# Reading a nanobody interface on a Campylobacter DUF1425 domain

The surface this nanobody covers consists of strands and adjoining loops, where leucines lie among polar and charged side chains. It belongs to a putative periplasmic lipoprotein (DUF1425 domain) from Campylobacter.

Target: MKKLAMFLICAMLFGCAGNSDIVLGDNGYNSNLVSLEAIDRDIVQGINHRFNDLGLLEFQVILKSNSEMDVAYKVIWLDESGFELRNSIDESYKVLRLNANRQISINKLAQDKRAKSFKIYLTTKGL

Starting nanobody: QVQLQESGGGLVQSGGSLRLSCAASRNIFRSAVVGWYRQAPGNQRELVASIYSGGDTDYVDSVKGRFTISRDIAENTVYLQMNSLNPEDTAVYYCKGAWDYDNGVNYYWGKGTQVTVSS

This is the structural model for those sequences.
Amino acid sequence: MKKLAMFLICAMLFGCAGNSDIVLGDNGYNSNLVSLEAIDRDIVQGINHRFNDLGLLEFQVILKSNSEMDVAYKVIWLDESGFELRNSIDESYKVLRLNANRQISINKLAQDKRAKSFKIYLTTKGL
Amino acid sequence: QVQLQESGGGLVQSGGSLRLSCAASRNIFRSAVVGWYRQAPGNQRELVASIYSGGDTDYVDSVKGRFTISRDIAENTVYLQMNSLNPEDTAVYYCKGAWDYDNGVNYYWGKGTQVTVSS
Repeated sequence: MKKLAMFLICAMLFGCAGNSDIVLGDNGYNSNLVSLEAIDRDIVQGINHRFNDLGLLEFQVILKSNSEMDVAYKVIWLDESGFELRNSIDESYKVLRLNANRQISINKLAQDKRAKSFKIYLTTKGL
Repeated sequence: QVQLQESGGGLVQSGGSLRLSCAASRNIFRSAVVGWYRQAPGNQRELVASIYSGGDTDYVDSVKGRFTISRDIAENTVYLQMNSLNPEDTAVYYCKGAWDYDNGVNYYWGKGTQVTVSS
């Protein structure tokens, strides 16, 4: 029922028309920013992003799970042409504990002004 | 908590030089991004120079060639070398640290240091 209402809201506003590169997730976020492996799409509640006063890209991925679980995540920063920027801080997967029915966020800050977009990979595989 | 403390401000004649320091109470500058900002009376606080975690730097046009931002990770300090100062550089200078740590993204401001350039 909530998922149906979410789809209706999207259709009522602008019919999801306009940008063919945007695929909305269950909660209205741009799903091109997230890659999920062995994780229910419902766990991702939303994605926020902005450029801060240092001119750096920030983003926040909001997660909530019905059950207690660990999630591994990895961040890739992209330049304006879509090429991956190397970053020693975000080189490898990190593990985050989700507590049942508690909202938590992954907050990330680009280390380089060349970062104009991002991709985050979430997986439970290998945990 | 992390605290940032600026020092090195003061009164200097036009054409002179000053070196500002921003010291952190904990070792954060290996992975932090640091900006120097300034605020003249009646103006909004503006970014002047920044140094990124990889060591790259950026400057606003009005200070390019005159100001140099640098850091010493071992001393946990970021510097702003200010040369060829003119009266338009008079302001309170602030450092701001931003870093991405295991517990999320954090921001800290220093208390500011006054720079006054006399004609």

Nothing here is measured: structures and binding effects alike are computational predictions. Numbering is sequential along each chain, not by an antibody scheme.

The binder's CDR3 lies along target N107, K108 and L109, while its CDR1 and CDR2 meet target L56, Q111 and K113. Its framework reaches target D53 and L54. Each mutant is compared with the baseline, the best design so far.

## S31F

S31F, in CDR1, comes out far ahead in the prediction. The serine only grazes target I89 and Q111, and the phenylalanine makes no lasting contact. Neighboring binder A32, however, now rests against target L109 and Q111, so the benefit may come from repositioning the loop. This mutant becomes the baseline.

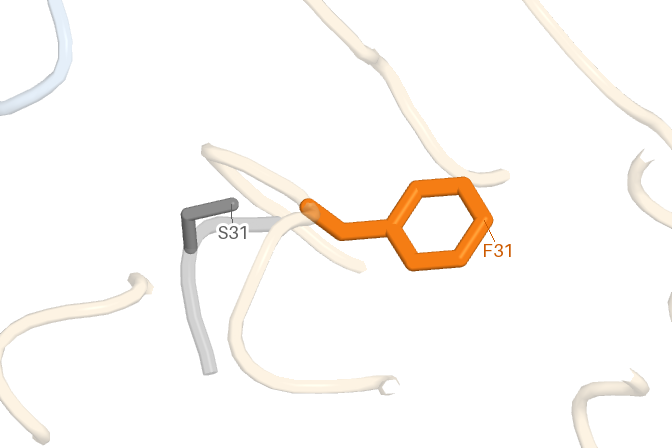
S31F with the old binder overlaid on the new pose, old side chain gray and new orange; target residues, blue in close-ups, are too distant to appear. Each close-up shows one of several predicted models, with close polar atoms joined by dashes; the description keeps to bonds found in a majority of the models.

## N103S

The CDR3 mutation N103S finishes level in the prediction. Neither side chain engages the target steadily, and binder L47 loses contact with target L54 at no evident cost. The baseline stays.

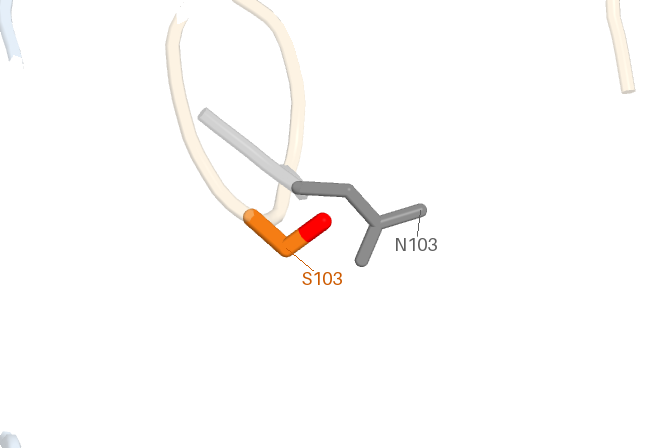
N103S, with no target residue near enough to draw.

## N103S and G104S

Together, N103S and G104S come out ahead in the prediction, and both are kept. Binder S103 now touches target I106 and hydrogen-bonds through its backbone to target N107, including a backbone-to-backbone bond. Position 104 merely brushes N107, before and after. Since N103S alone is neutral, replacing the flexible glycine may help the loop align with the target strand, though G104S is untested alone.

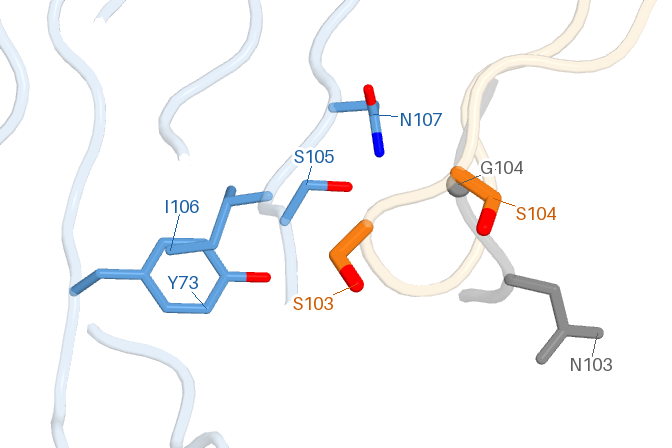
N103S and G104S near target Y73, S105, I106 and N107, with the old binder overlaid on the new pose.

## T57D

With T57D in CDR2, the prediction is about even. An aspartate could pair with target K113, but like the threonine it only skims that lysine. A nearby opposite charge does not guarantee a salt bridge, and the mutation is dropped.

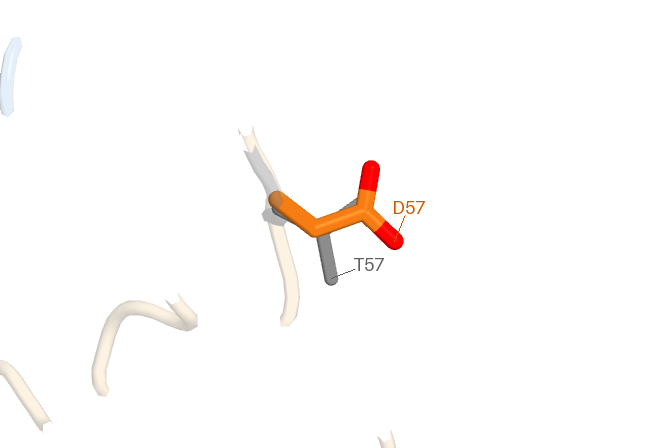
T57D, with no target residue within drawing range.

## F29S

F29S neither gains nor loses ground in the prediction. This CDR1 position has no lasting target contact with either side chain, so removing the ring sacrifices no direct interaction. The baseline is unchanged.

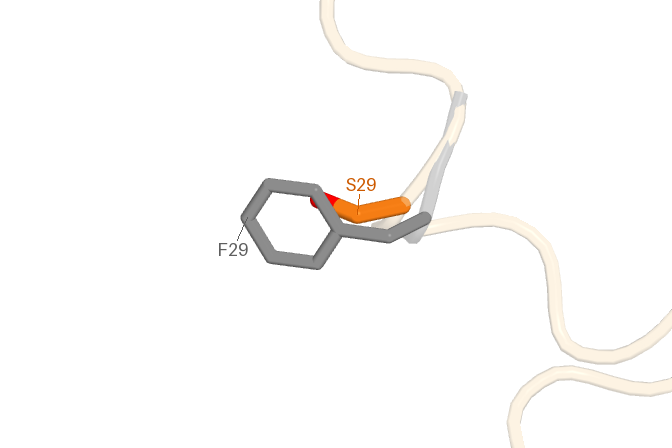
F29S, with no target residue close enough to show.

## A32Y and Y52Q

A32Y with Y52Q comes out behind in the prediction and is discarded. In CDR1, the new tyrosine adds target I89 and A110 to the alanine's contacts. In CDR2, glutamine gives up the old tyrosine's packing against target L56 and its hydrogen bond to the L54 backbone, reaching target D112 and the K113 backbone instead. Binder S53 also loses its bond to target Q111. Either mutation could be responsible.

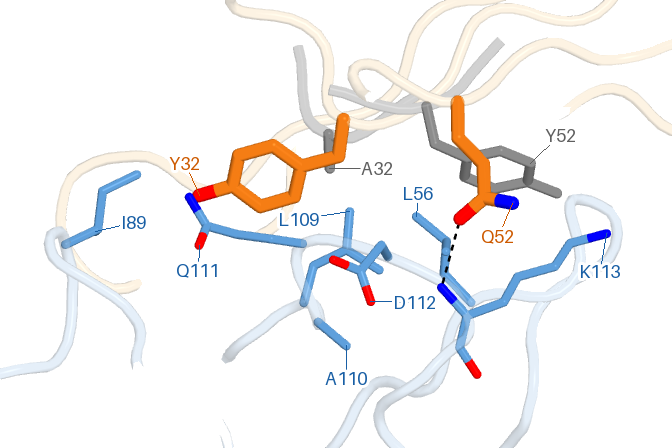
A32Y and Y52Q among target L56, I89, L109, Q111, D112 and K113.

## A32G and S103W

The prediction puts A32G plus S103W behind, and neither is kept. Without its methyl group, binder position 32 loses target L109 and scarcely reaches Q111. The tryptophan retains backbone pairing with target N107 and adds contacts with Y73 and L96. The lost CDR1 packing may outweigh these gains, or the bulky ring may carry its own cost.

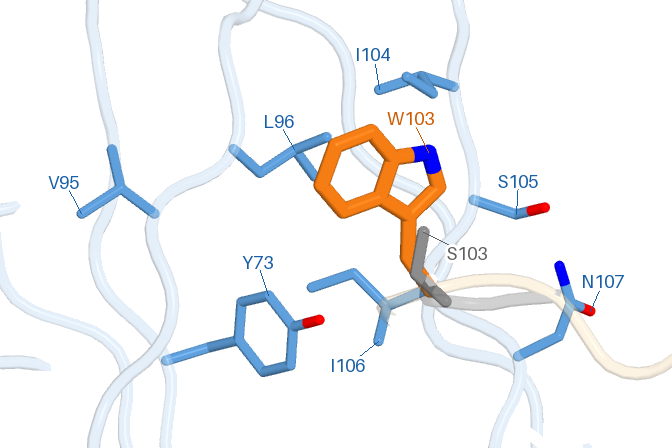
S103W beside target Y73, L96, I106 and N107.

## F29S, G54N and N106F

This combination of F29S, G54N and N106F comes out ahead in the prediction and becomes the baseline. Binder N54, in CDR2, gains only a glancing contact with target D112. Positions 29 and 106 have no steady target contact before or after. F29S alone is neutral, which points toward the other mutations or the combination, but the contacts do not explain the gain.

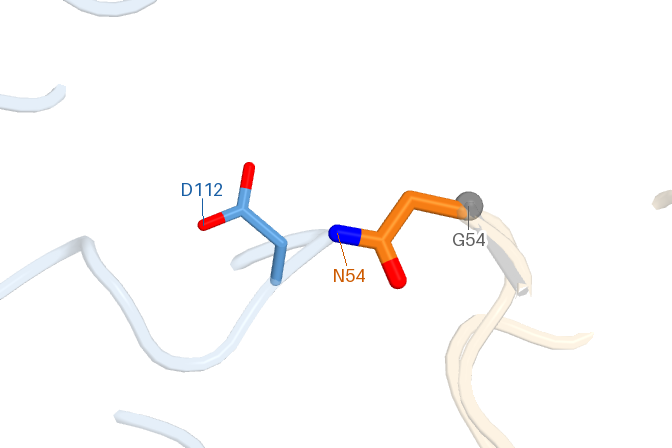
G54N near target D112.

## V33L, S53G and D100Q

V33L, S53G and D100Q together fall far behind in the prediction. In CDR1, leucine retains the valine's contacts with target L54 and L56, though its extra bulk may fit less well. In CDR2, glycine loses the serine's hydrogen bond to the target Q111 backbone. In CDR3, glutamine forfeits the salt bridge to target K108 but bonds to the N107 and L109 backbones. This mutant cannot separate the effects and is set aside.

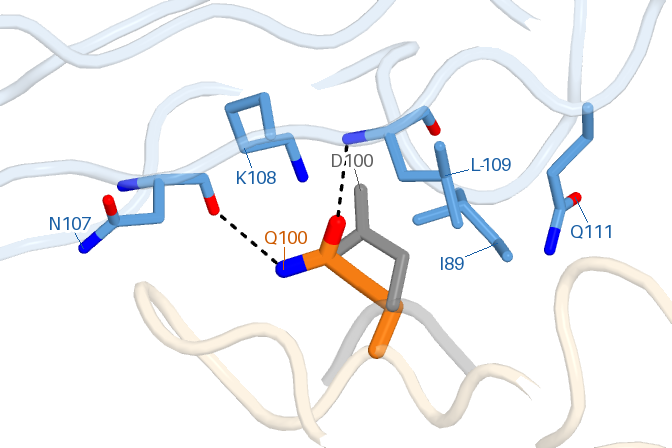
D100Q with target I89, N107, K108, L109 and Q111.

## Y52I

On its own, Y52I comes out behind in the prediction. Isoleucine still lies against target L56 and K113 but cannot hydrogen-bond to the L54 backbone. Hydrophobic contact alone therefore seems insufficient: tyrosine offers both a broad ring and a hydroxyl, and it stays.

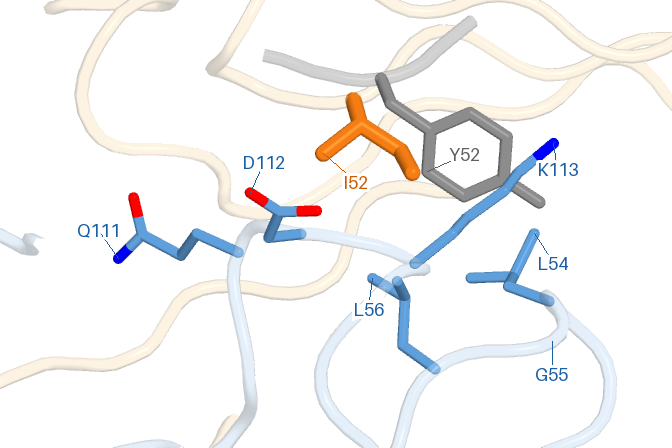
Y52I beside target L54, L56, Q111 and K113.

## S50M, D102N and V105A

The mutant carrying S50M, D102N and V105A lands far behind in the prediction and is dropped. The CDR2 methionine gains contact with target L54, but CDR3 rearranges. Binder position 102 loses its backbone bond to target Y73, and binder S103 shifts from target I106 to Y73. Alanine at 105 scarcely reaches the target N107–L109 stretch that valine covers. That lost packing is a plausible cause, though not an isolated one.

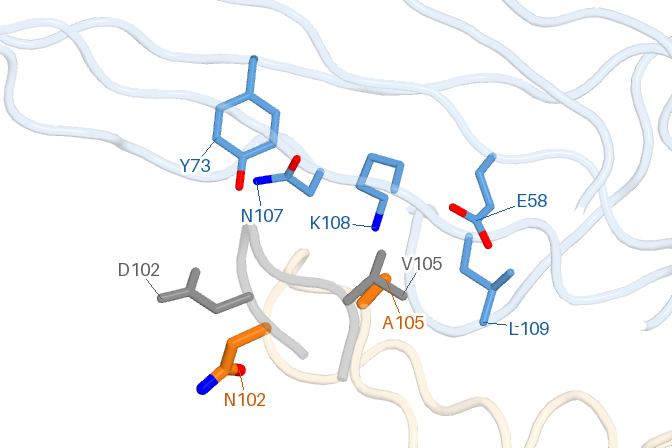
V105A and D102N with target E58, Y73, N107, K108 and L109.

## D100Q

Alone, D100Q comes out level in the prediction, leaving the baseline in place. The salt bridge to target K108 disappears, but so does the like charge near target D90. Glutamine keeps the bond to the target L109 backbone and adds another to N107, so these effects may cancel. The earlier large loss with D100Q thus probably involves V33L, S53G or the combination.

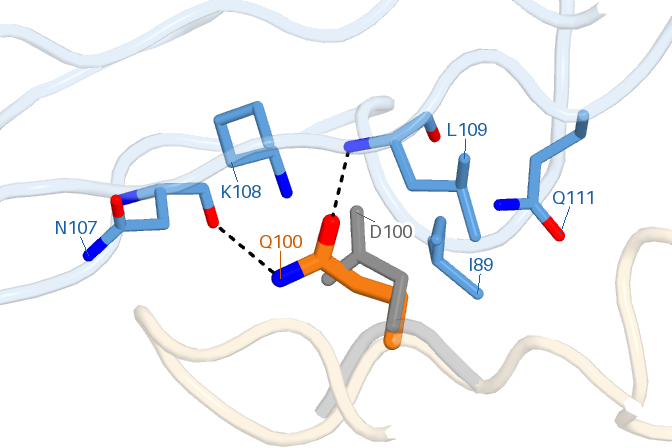
D100Q alongside target I89, N107, K108, L109 and Q111.

## Y52E and D100V

Y52E combined with D100V comes out far behind in the prediction and is not kept. No reliable bound arrangement emerges, so new contacts cannot be read. Glutamate removes the ring that meets target L56, and valine cannot form the aspartate's polar bonds to target K108 and L109. Either change may contribute.

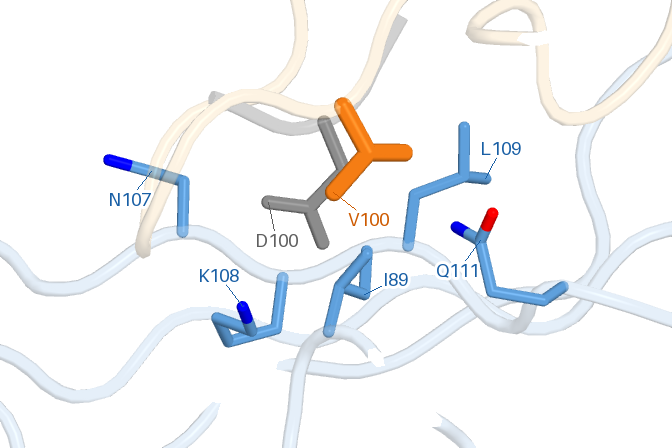
D100V overlaid on the earlier design's pose, near target I89, N107, K108, L109 and Q111.

## Y52S, S53T and D100P

In the prediction, Y52S, S53T and D100P together end up far behind, so the baseline holds. The small serine loses the tyrosine's hold on target L54, L56 and K113, and threonine fails to preserve the bond to target Q111. Proline, which constrains the backbone, makes no lasting contact. Binder Y107 also loses its bond to target N52, suggesting a disturbance spread across the interface.

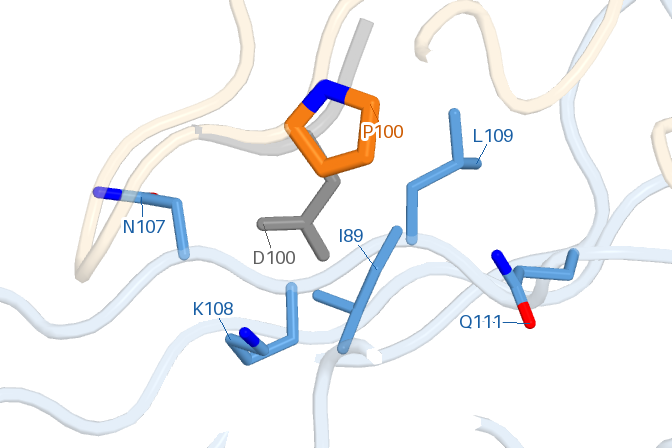
D100P near target I89, N107, K108, L109 and Q111.

## D100G and S103A

D100G with S103A draws level in the prediction and is not adopted. Glycine sheds nearly all the aspartate's contacts, while alanine preserves the contact with target I106 and the backbone pairing with N107. New backbone bonds, from binder D102 to target K108 and binder S104 to target N107, may compensate. Neither the charge at 100 nor the hydroxyl at 103 appears essential.

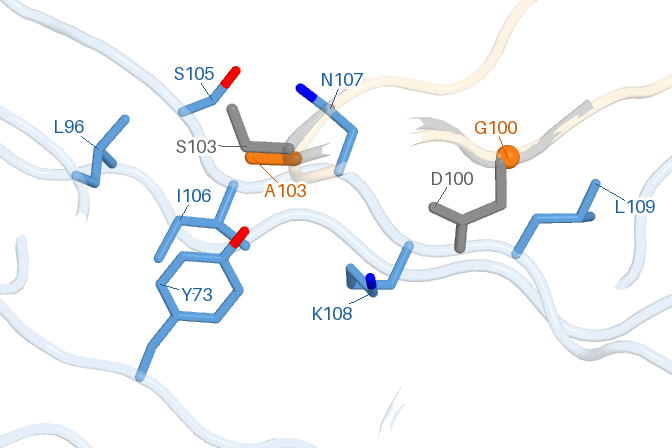
S103A and D100G with target Y73, I106, N107, K108 and L109.

## R30Y

R30Y, in CDR1, leaves the prediction essentially tied. Neither arginine nor tyrosine holds a target contact, although binder Y37 regains packing against target D53. The arginine stays.

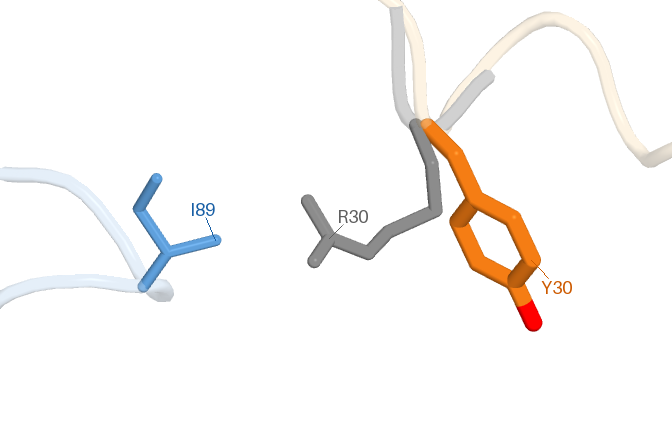
R30Y with target I89.

## The resulting design

The best design carries F29S, S31F, G54N, N103S, G104S and N106F. It comes out far ahead of the start in the prediction, with a confidently modelled interface.

Final nanobody: QVQLQESGGGLVQSGGSLRLSCAASRNISRFAVVGWYRQAPGNQRELVASIYSNGDTDYVDSVKGRFTISRDIAENTVYLQMNSLNPEDTAVYYCKGAWDYDSSVFYYWGKGTQVTVSS

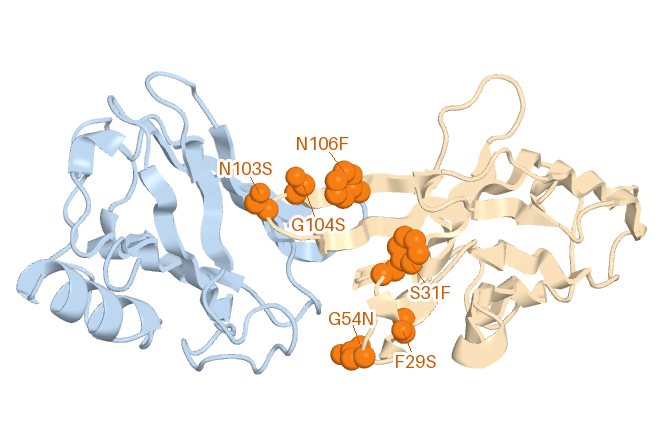
The final complex, target pale blue and binder pale orange, with side chains that differ from the start as orange spheres.

## What this target wants from a binder

The predictions favor tyrosine at binder position 52, lying against target L56 and K113 and bonding to the L54 backbone. Every mutant replacing it falls behind, though only Y52I isolates the position. They also favor keeping small side chains nearby: binder A32 against target L109 and Q111, V33 against L54 and L56, and S53 bonded to the Q111 backbone. That evidence comes from combined mutations.

In CDR3, the favored arrangement pairs the backbone with target N107, using serine or alanine at 103 and serine at 104, while V105 covers target N107–L109. Position 100 tolerates aspartate, glutamine or, alongside S103A, glycine. Binder F31 helps, apparently indirectly, and N54 and F106 belong to a favorable combination.

Polar contacts complete the modelled interface, although none of these is tested by mutation: binder Y37 and K96 with target D53, binder D58 with target K113, and binder Y107 with target N52 and E58.

The predictions argue against replacing binder Y52 and, less firmly, against resizing positions 32, 33 and 53, shrinking V105, or placing valine or proline at 100.